# A nanobody against a universal stress protein

The surface we are looking at is formed by two helices and nearby loops of a universal stress protein family member from Anaerotignum. It offers a largely nonpolar patch with charged residues around its edges.

Here is the target: MITEKKEKVLVLATAQKNALRLIDYGFSLALANDGELHILHVQKGTSVFDGKDTLKRLQELIDYGSRLGACIHVQCDNDVAGCVGGFIEKEEITRVILGEAPLSKEEKALGEWDRIVEVIPETVRLHVVVKEEIQLHRMII

And here is the starting nanobody: DVQLVESGGGLVQPGGSLRLSCAASESIVSISNMAWYRQGPGEQRELVAVITPEDNIGYADSVKGRFTISRDNAKNMVYLLMSNLRPEDTAVYYCNRVGYDPWGQGTQVTVSS

Co-folded model of the target and the binder:
Amino acid sequence: MITEKKEKVLVLATAQKNALRLIDYGFSLALANDGELHILHVQKGTSVFDGKDTLKRLQELIDYGSRLGACIHVQCDNDVAGCVGGFIEKEEITRVILGEAPLSKEEKALGEWDRIVEVIPETVRLHVVVKEEIQLHRMII
Amino acid sequence: DVQLVESGGGLVQPGGSLRLSCAASESIVSISNMAWYRQGPGEQRELVAVITPEDNIGYADSVKGRFTISRDNAKNMVYLLMSNLRPEDTAVYYCNRVGYDPWGQGTQVTVSS
């Protein structure tokens, strides 16, 4: 049974170490389901030019995503989880590709990864891509 | 670690066919998004075909209608049947689980008139 809703795969490129792997995973799902590939980067602050590594990473994302035909979205917002949640609802995203939770004490203390997971609706399939292998954990209840 | 071994490459003339095989050392084919990639001389590796655990299949536009991906879960095998080969299909072909960094040796496909 084909639903009226087309698969819309969202890659959250906030997990900086494995962004290209996330895009590859998202692209494979979009391709296999004749769906759309979306890449979202939310930059805290008011400008993507605040850091040298941030700009380089964005250039890499744009170049790579464009070659795959992705819709690339860059937004500045201090409320990253809220931005992600709003984007998912507005664009009717059906699958989210997210990197593994951060290991640094500073990032863990901020709880941003957990807040992002919390805003993903239960009807949206969440895929968590880990560094050494992809886990087929379904966080769908 | 899971080992993935590609085979079946070779030299063929344009219009020819080849069937590539990918053997997995563990039972991961039935539960993974499995894909074939290729890398031509001086080029970046690109996804060619993908098959999901649910048997959804996708192809890159450059190979649609000419290539067919399939799998045999009982044998832990993934296949790529390549038909109507063109010189631009010349590349090293790799099989992998989507998103994994470690790559096998690949298998060379050369299409030459």
């Amino acid at each position: 049974m084909i639903t009226e809703k087309k698969e819309k795969v969202l890659v959250l490129a906030t997990a900086q170490k494995n962004a290209l792997r996330l895009i590859d995973y998202g692209f494979s799902l979009a391709l296999a389901n004749d769906g759309e590939l979306h890449i979202l980067h939310v930059q805290k602050g008011t400008s993507v030019f605040d850091g040298k590594d941030t700009l380089k990473r964005l250039q890499e994302l744009i170049d790579y995503g464009s070659r795959l035909g992705a819709c690339i979205h860059v937004q500045c917002d201090n409320d990253v989880a809220g931005c992600v949640g709003g984007f998912i609802e507005k664009e009717e995203i059906t699958r989210v590709i997210l990197g593994e939770a951060p290991l640094s004490k500073e990032e863990k203390a901020l709880g941003e990864w957990d807040r992002i997971v919390e805003v993903i609706p239960e009807t949206v399939r969440l895929h968590v891509v880990v560094k050494e292998e992809i886990q087929l954990h379904r966080m769908i209840i | 670690d899971v080992q993935l071994v590609e085979s079946g490459g070779g030299l063929v003339q344009p219009g020819g066919s080849l069937r590539l095989s990918c053997a997995a050392s563990e039972s991961i084919v039935s539960i993974s998004n499995m894909a074939w990639y290729r890398q031509g001389p001086g080029e970046q590796r690109e996804l060619v075909a993908v098959i999901t655990p649910e048997d959804n299949i996708g192809y890159a536009d450059s190979v649609k209608g000419r290539f067919t991906i399939s799998r045999d879960n009982a044998k832990n095998m993934v296949y790529l049947l390549m038909s109507n080969l063109r010189p631009e299909d010349t590349a090293v072909y790799y099989c992998n689980r989507v998103g994994y960094d470690p790559w096998g040796q690949g298998t060379q496909v050369t299409v030459s008139s």

Every structure and outcome you will see is computed, not measured. Numbering runs sequentially along each chain, with no antibody scheme, and each variant is compared with the template, the best design so far.

At the outset, the binder's Leu47, Val50 and Val98 lie along one target helix, covering Tyr25, Phe27, Ser28, Leu31 and Ala32. CDR2 sits toward that helix's Ala32 end, and CDR3 toward its Arg21 end.

## CDR2 and CDR3 along the helix

We begin with Thr52→Tyr, Gly58→Lys and Tyr59→Leu, which together are predicted to make the nanobody bind far worse. In the template, these CDR2 residues graze the target around Leu31 and Ala32. The variant cannot be placed reliably, so crowding by the larger side chains at 52 and 58 is only a guess.

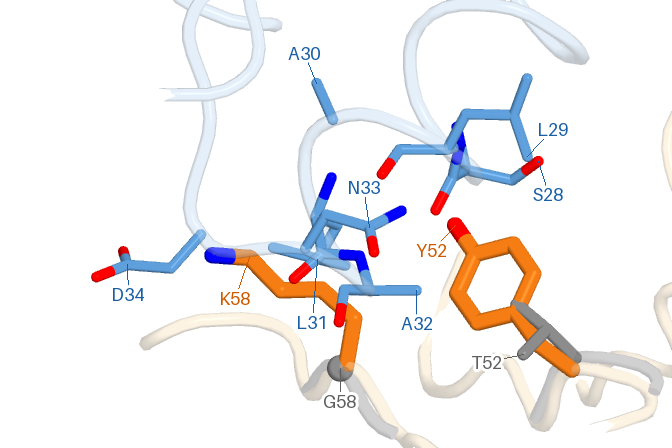
Gly58→Lys and Thr52→Tyr overlaid on the template's pose near target Leu31 and Ala32, with old side chains gray, new ones orange and target residues blue. Only one of the repeated predictions is pictured each time, with dashes for its possible hydrogen bonds; some don't hold up in repeat predictions, and the text doesn't count them.

For Gly58→Val with Tyr100→Lys, the model reports severely impaired binding. The binder's Gly58 lies lightly against target Leu31 and Ala32, while its Tyr100 rests on the target loop from Glu132 to Ile134. No dependable pose emerges, and we cannot separate the two effects.

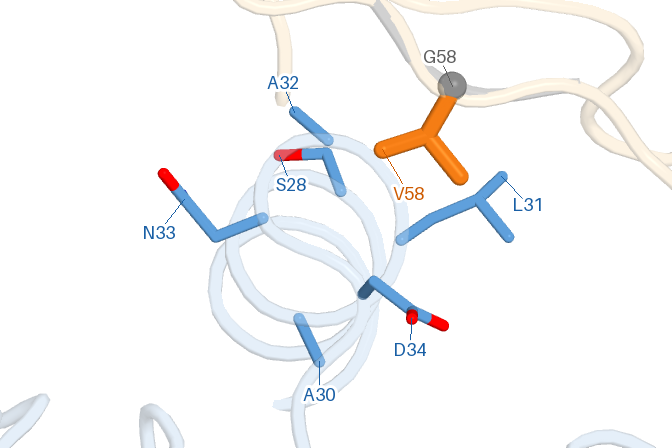
Gly58→Val overlaid on the template's pose, beside target Leu31 and Ala32.

Given Ile57→Tyr and Val98→Tyr, the model expects greatly diminished binding. The binder's Ile57 only brushes the helix, but its Val98 sits against target Tyr25 and Ser28. An aromatic ring may not fit there, though the variant yields no trustworthy structure to check.

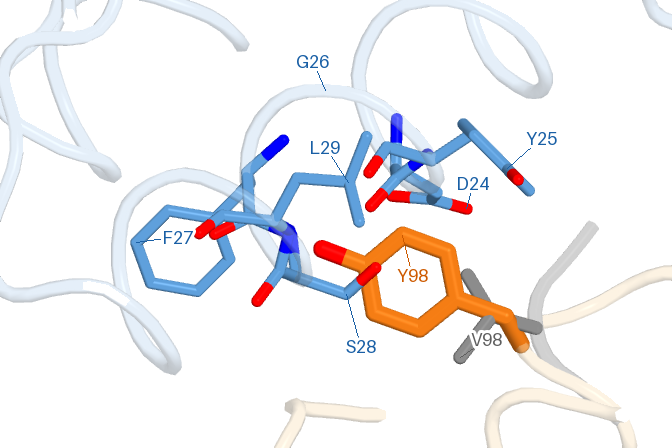
Val98→Tyr overlaid on the template's pose, with target Asp24, Tyr25 and Ser28.

The model suggests that Asn33→Ser with Val98→Tyr leaves affinity far lower than before. The binder's Asn33, in CDR1, skims target Tyr25, Ser28 and Leu29, and the variant's placement is again uncertain. Tyr98 is the common suspect in these two variants, but neither tests it alone.

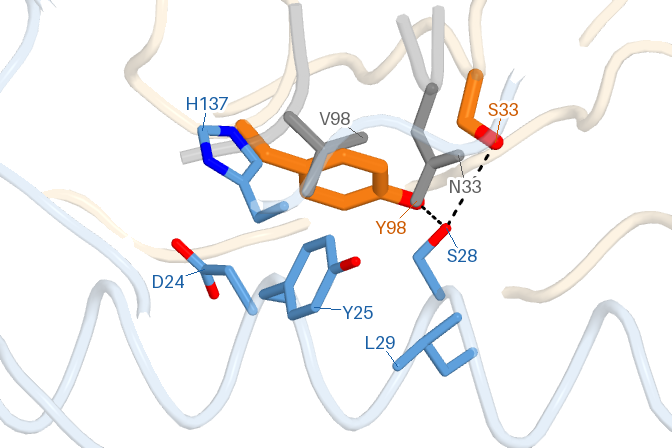
Val98→Tyr and Asn33→Ser near target Asp24, Tyr25, Ser28 and Leu29.

## The helix ends, at target Arg21 and Asp34

The predicted effect of Gly99→His on affinity is detrimental. The binder's Gly99 hydrogen-bonds to target Arg21 through its backbone, and with histidine the model finds no convincing arrangement. Perhaps the ring is too bulky to let the backbone approach so closely.

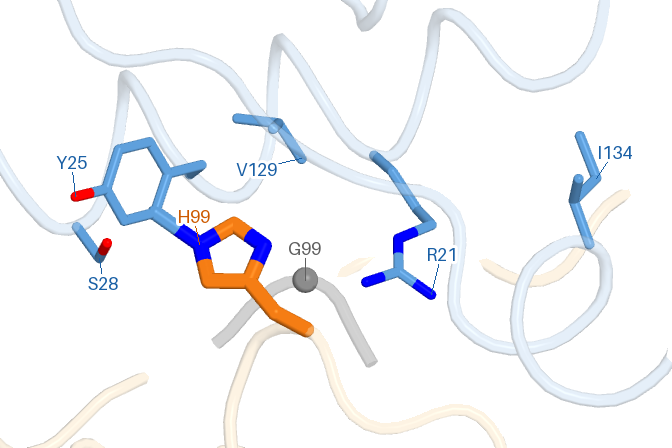
Gly99→His among target Arg21, Tyr25 and Ile134.

Now take Ile57→Gln and Gly99→Ala, which are predicted to make the nanobody bind better. Ala99 keeps the backbone bond to target Arg21 and adds packing against Tyr25, while position 57 stays in marginal contact. The pose shifts, and binder Gln44 loses its hydrogen bond to target Arg67. A methyl group filling a small gap is a plausible, unproven explanation. Both mutations enter the template.

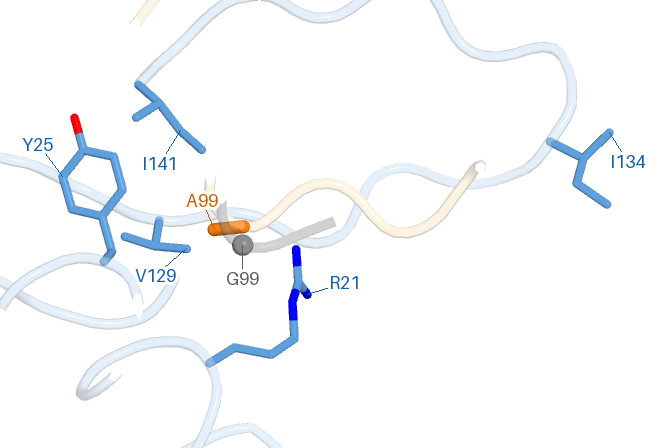
Gly99→Ala with target Arg21, Tyr25 and Val129.

For Ile28→Asp with Asn56→Lys, the model reports improved binding. Binder position 28 makes no lasting contact either way. Asn56 touches target Ala32 and hydrogen-bonds to target Asn33; Lys56 instead lies against Leu31, bonds to the Ala32 backbone and forms a salt bridge with Asp34. Lysine's long carbon chain and charged tip seem well matched to this edge.

The pose also moves: binder Asn33 meets target Ser28, binder Tyr37 bonds to Asp24, and binder Glu46 meets Tyr64, while binder Val50 leaves Ala32. We keep both mutations.

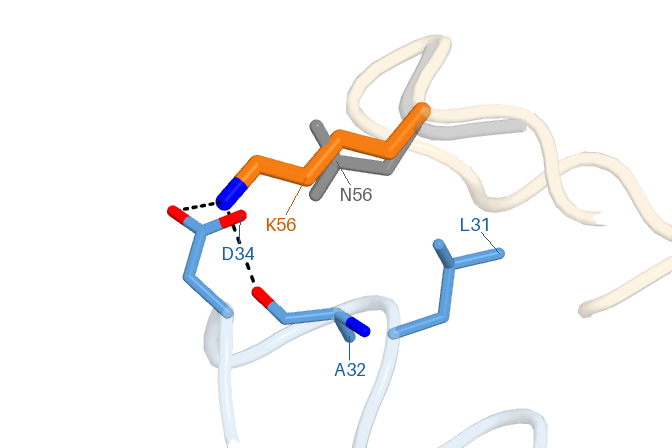
Asn56→Lys near target Leu31, Ala32 and Asp34, with the old binder overlaid on the new pose.

Given Gly58→Ser, Ala99→Asn and Tyr100→Trp, we get a prediction of sharply diminished binding. Ser58 presses more closely on target Phe27 and Leu31, Asn99 still offers Arg21 a hydrogen bond, and Trp100 firms up a faint contact with Glu132. These contacts do not explain the loss; touching more of the target need not help.

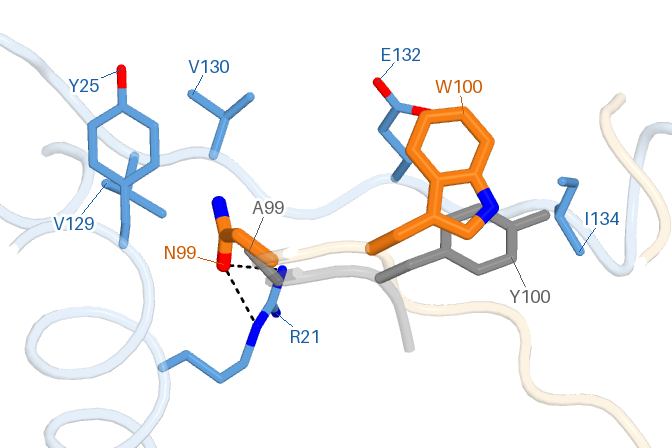
Ala99→Asn and Tyr100→Trp with target Arg21, Tyr25 and Glu132.

The model suggests that Lys56→Ser leaves affinity lower than before. Serine still touches target Leu31, but loses both the Ala32 backbone bond and the Asp34 salt bridge. Because this mutation comes alone, it supports the idea that lysine's reach and charge matter.

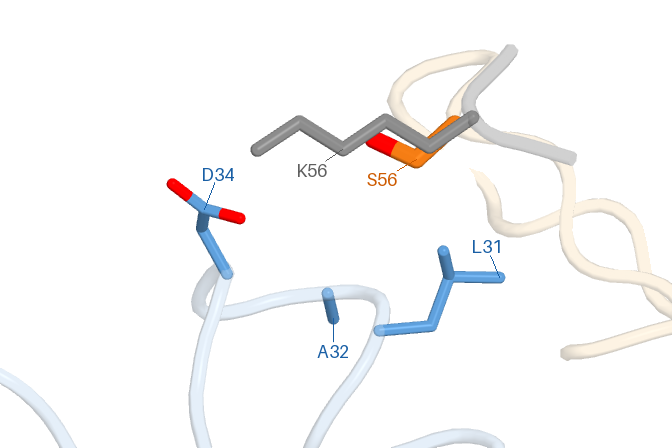
Lys56→Ser beside target Leu31, Ala32 and Asp34.

## Target Ser28 and the Glu132 loop

The expected effect of Gly58→Arg, Val98→Thr and Asp101→Gly on affinity is strongly detrimental. In the template, Gly58 grazes target Phe27 and Leu31, Val98 nestles against Asp24, Tyr25 and Ser28, and Asp101 pairs with Arg21 while lying close to the like-charged Glu132. With no reliable pose for the variant, any of the three could be responsible.

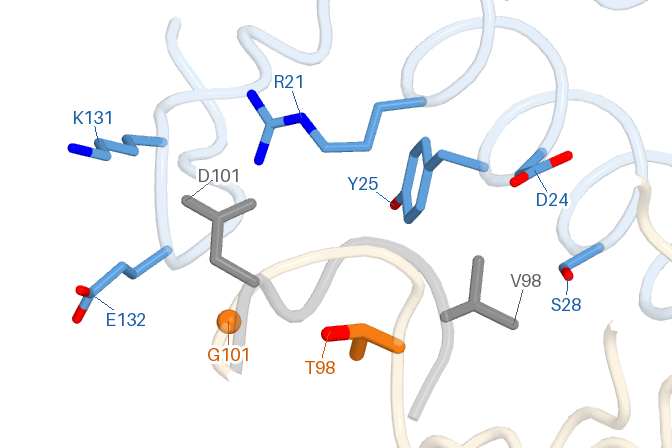
Val98→Thr and Asp101→Gly overlaid on the template's pose, near target Arg21, Ser28 and Glu132.

On its own, Asn33→Asp is predicted to make the nanobody bind better. Aspartate keeps the packing against target Ser28 and adds a hydrogen bond to it, probably because a carboxylate is a good partner for a hydroxyl. Elsewhere, binder Leu47 gains contact with target Leu68, and binder Tyr37 loses its bond to Asp24. Asp33 joins the template.

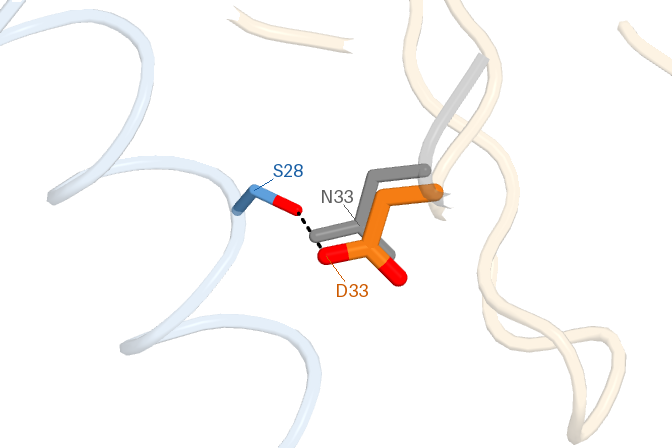
Asn33→Asp beside target Ser28.

For Pro53→Ser, Glu54→Asp and Asp101→Gly, the model returns improved binding. Position 53 stays off the target, and Asp54 just reaches target Ala32. Gly101 gives up the salt bridge to target Arg21, and binder Asp33 loses its packing on Ser28, though not its hydrogen bond. Those changes hardly explain a gain; less repulsion from target Glu132 or altered loop flexibility might. All three mutations go forward.

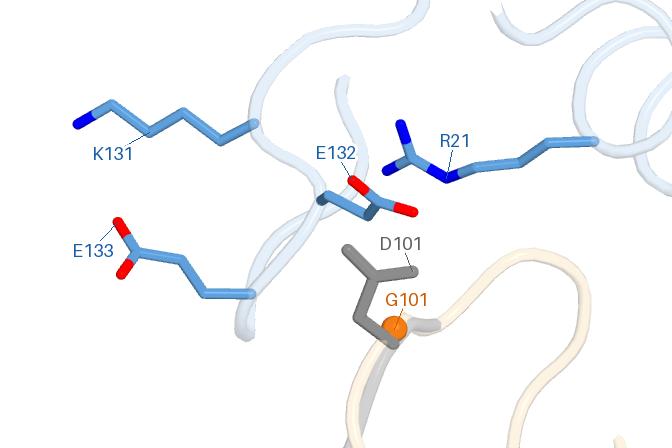
Asp101→Gly near target Arg21 and Glu132.

Given Asp33→Gln, Lys56→Phe and Gly101→Asn, the model expects much diminished binding. Gln33 still bonds to target Ser28, but lacks the salt bridge that Asp33 now makes with target Arg138. Phe56 merely brushes Leu31, losing lysine's hold on Ala32 and Asp34. Asn101 adds hydrogen bonds to target Arg21 and the Lys131 backbone, apparently too little to offset the lost charge pairs.

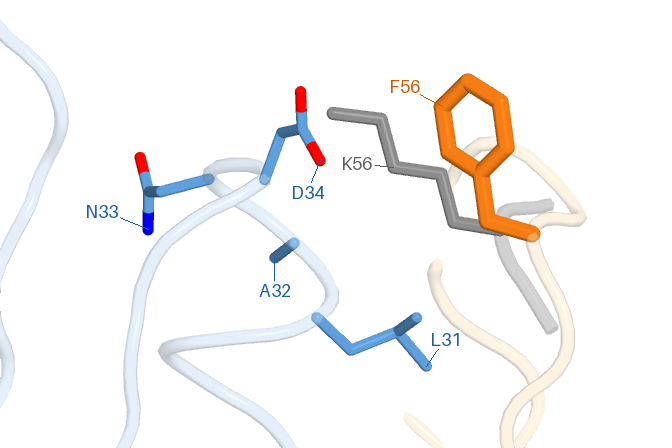
Lys56→Phe with target Leu31, Ala32 and Asp34.

## The CDR3 side chains

The model suggests that Asp54→Ser, Val98→Tyr and Pro102→Gly leave affinity far lower. The binder's Asp54 and Pro102 scarcely meet the target, whereas its Val98 rests on target Asp24 and Ser28. Once again a variant carrying Tyr98 has no credible pose, which points toward a lack of room.

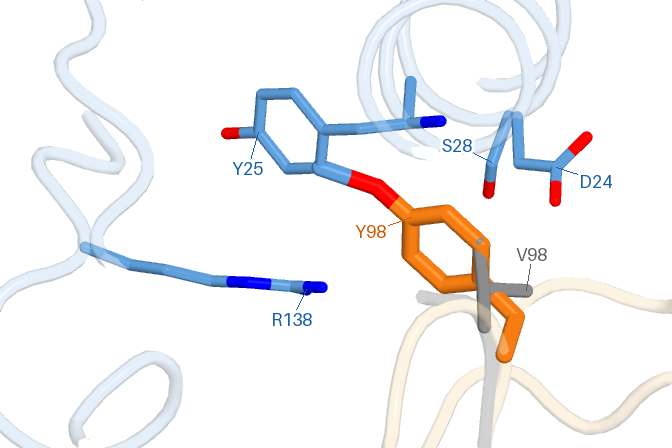
Val98→Tyr among target Asp24, Tyr25, Ser28 and Arg138.

From Tyr100→Ala, essentially no effect on affinity is expected. The tyrosine leans on target Ile134, and alanine makes no persistent contact, so this packing appears dispensable. The template keeps Tyr100.

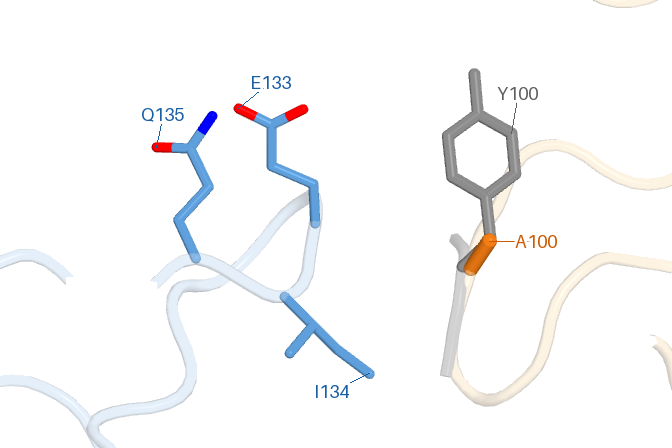
Tyr100→Ala beside target Glu133, Ile134 and Gln135.

Together, Asp54→Tyr and Val98→Asp are predicted to make the nanobody bind far worse. Position 54 starts with only a glancing contact to target Ala32, while aspartate at 98 would replace nonpolar packing with a negative charge beside target Asp24. Repulsion is a reasonable inference, but the pose is unresolved and Tyr54 may contribute.

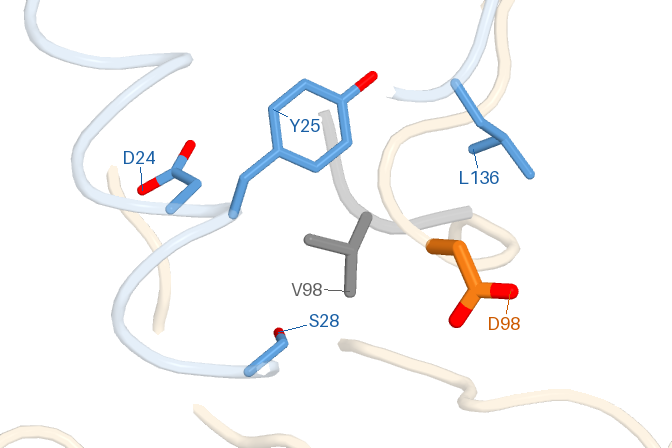
Val98→Asp near target Asp24, Tyr25 and Ser28.

## The whole interface

The best design, predicted to bind far better than the start and with a confidently modelled interface, carries Ile28→Asp, Asn33→Asp, Pro53→Ser, Glu54→Asp, Asn56→Lys, Ile57→Gln, Gly99→Ala and Asp101→Gly.

Here is its sequence: DVQLVESGGGLVQPGGSLRLSCAASESDVSISDMAWYRQGPGEQRELVAVITSDDKQGYADSVKGRFTISRDNAKNMVYLLMSNLRPEDTAVYYCNRVAYGPWGQGTQVTVSS

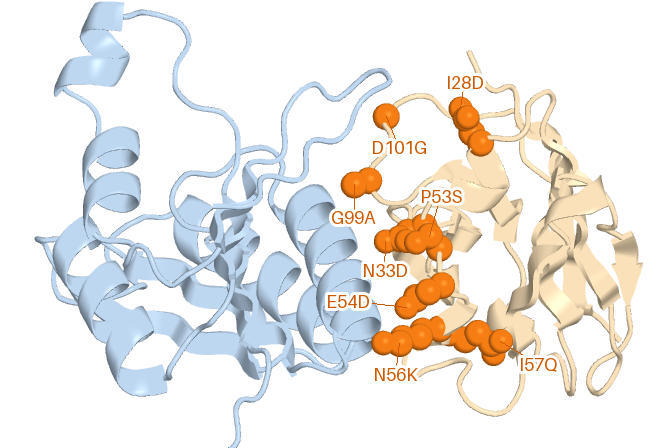
The final complex, with the target pale blue, the binder pale orange and side chains that differ from the start as orange spheres.

So what does this target want? The predictions favor modest, largely nonpolar side chains over the helix from Asp24 to Ala32, supplied by the binder's Leu47, Val50, Thr52 and Val98. Alongside, the framework's Glu46 and Asp61 hold target Arg67, although no variant tests them.

Around that core, the predictions favor complementary charges, each backed by a single mutation: an acid at binder position 33, facing target Ser28 and Arg138, and a long, positive side chain at 56, reaching Asp34. Position 99 seems best kept small, with its backbone bonded to target Arg21, while neither the ring at 100 nor the acid at 101 appears necessary.

They argue against shortening Lys56 or putting histidine at 99. More tentatively, since these mutations always come with others, they favor leaving Gly58 alone and keeping bulky or polar side chains out of position 98.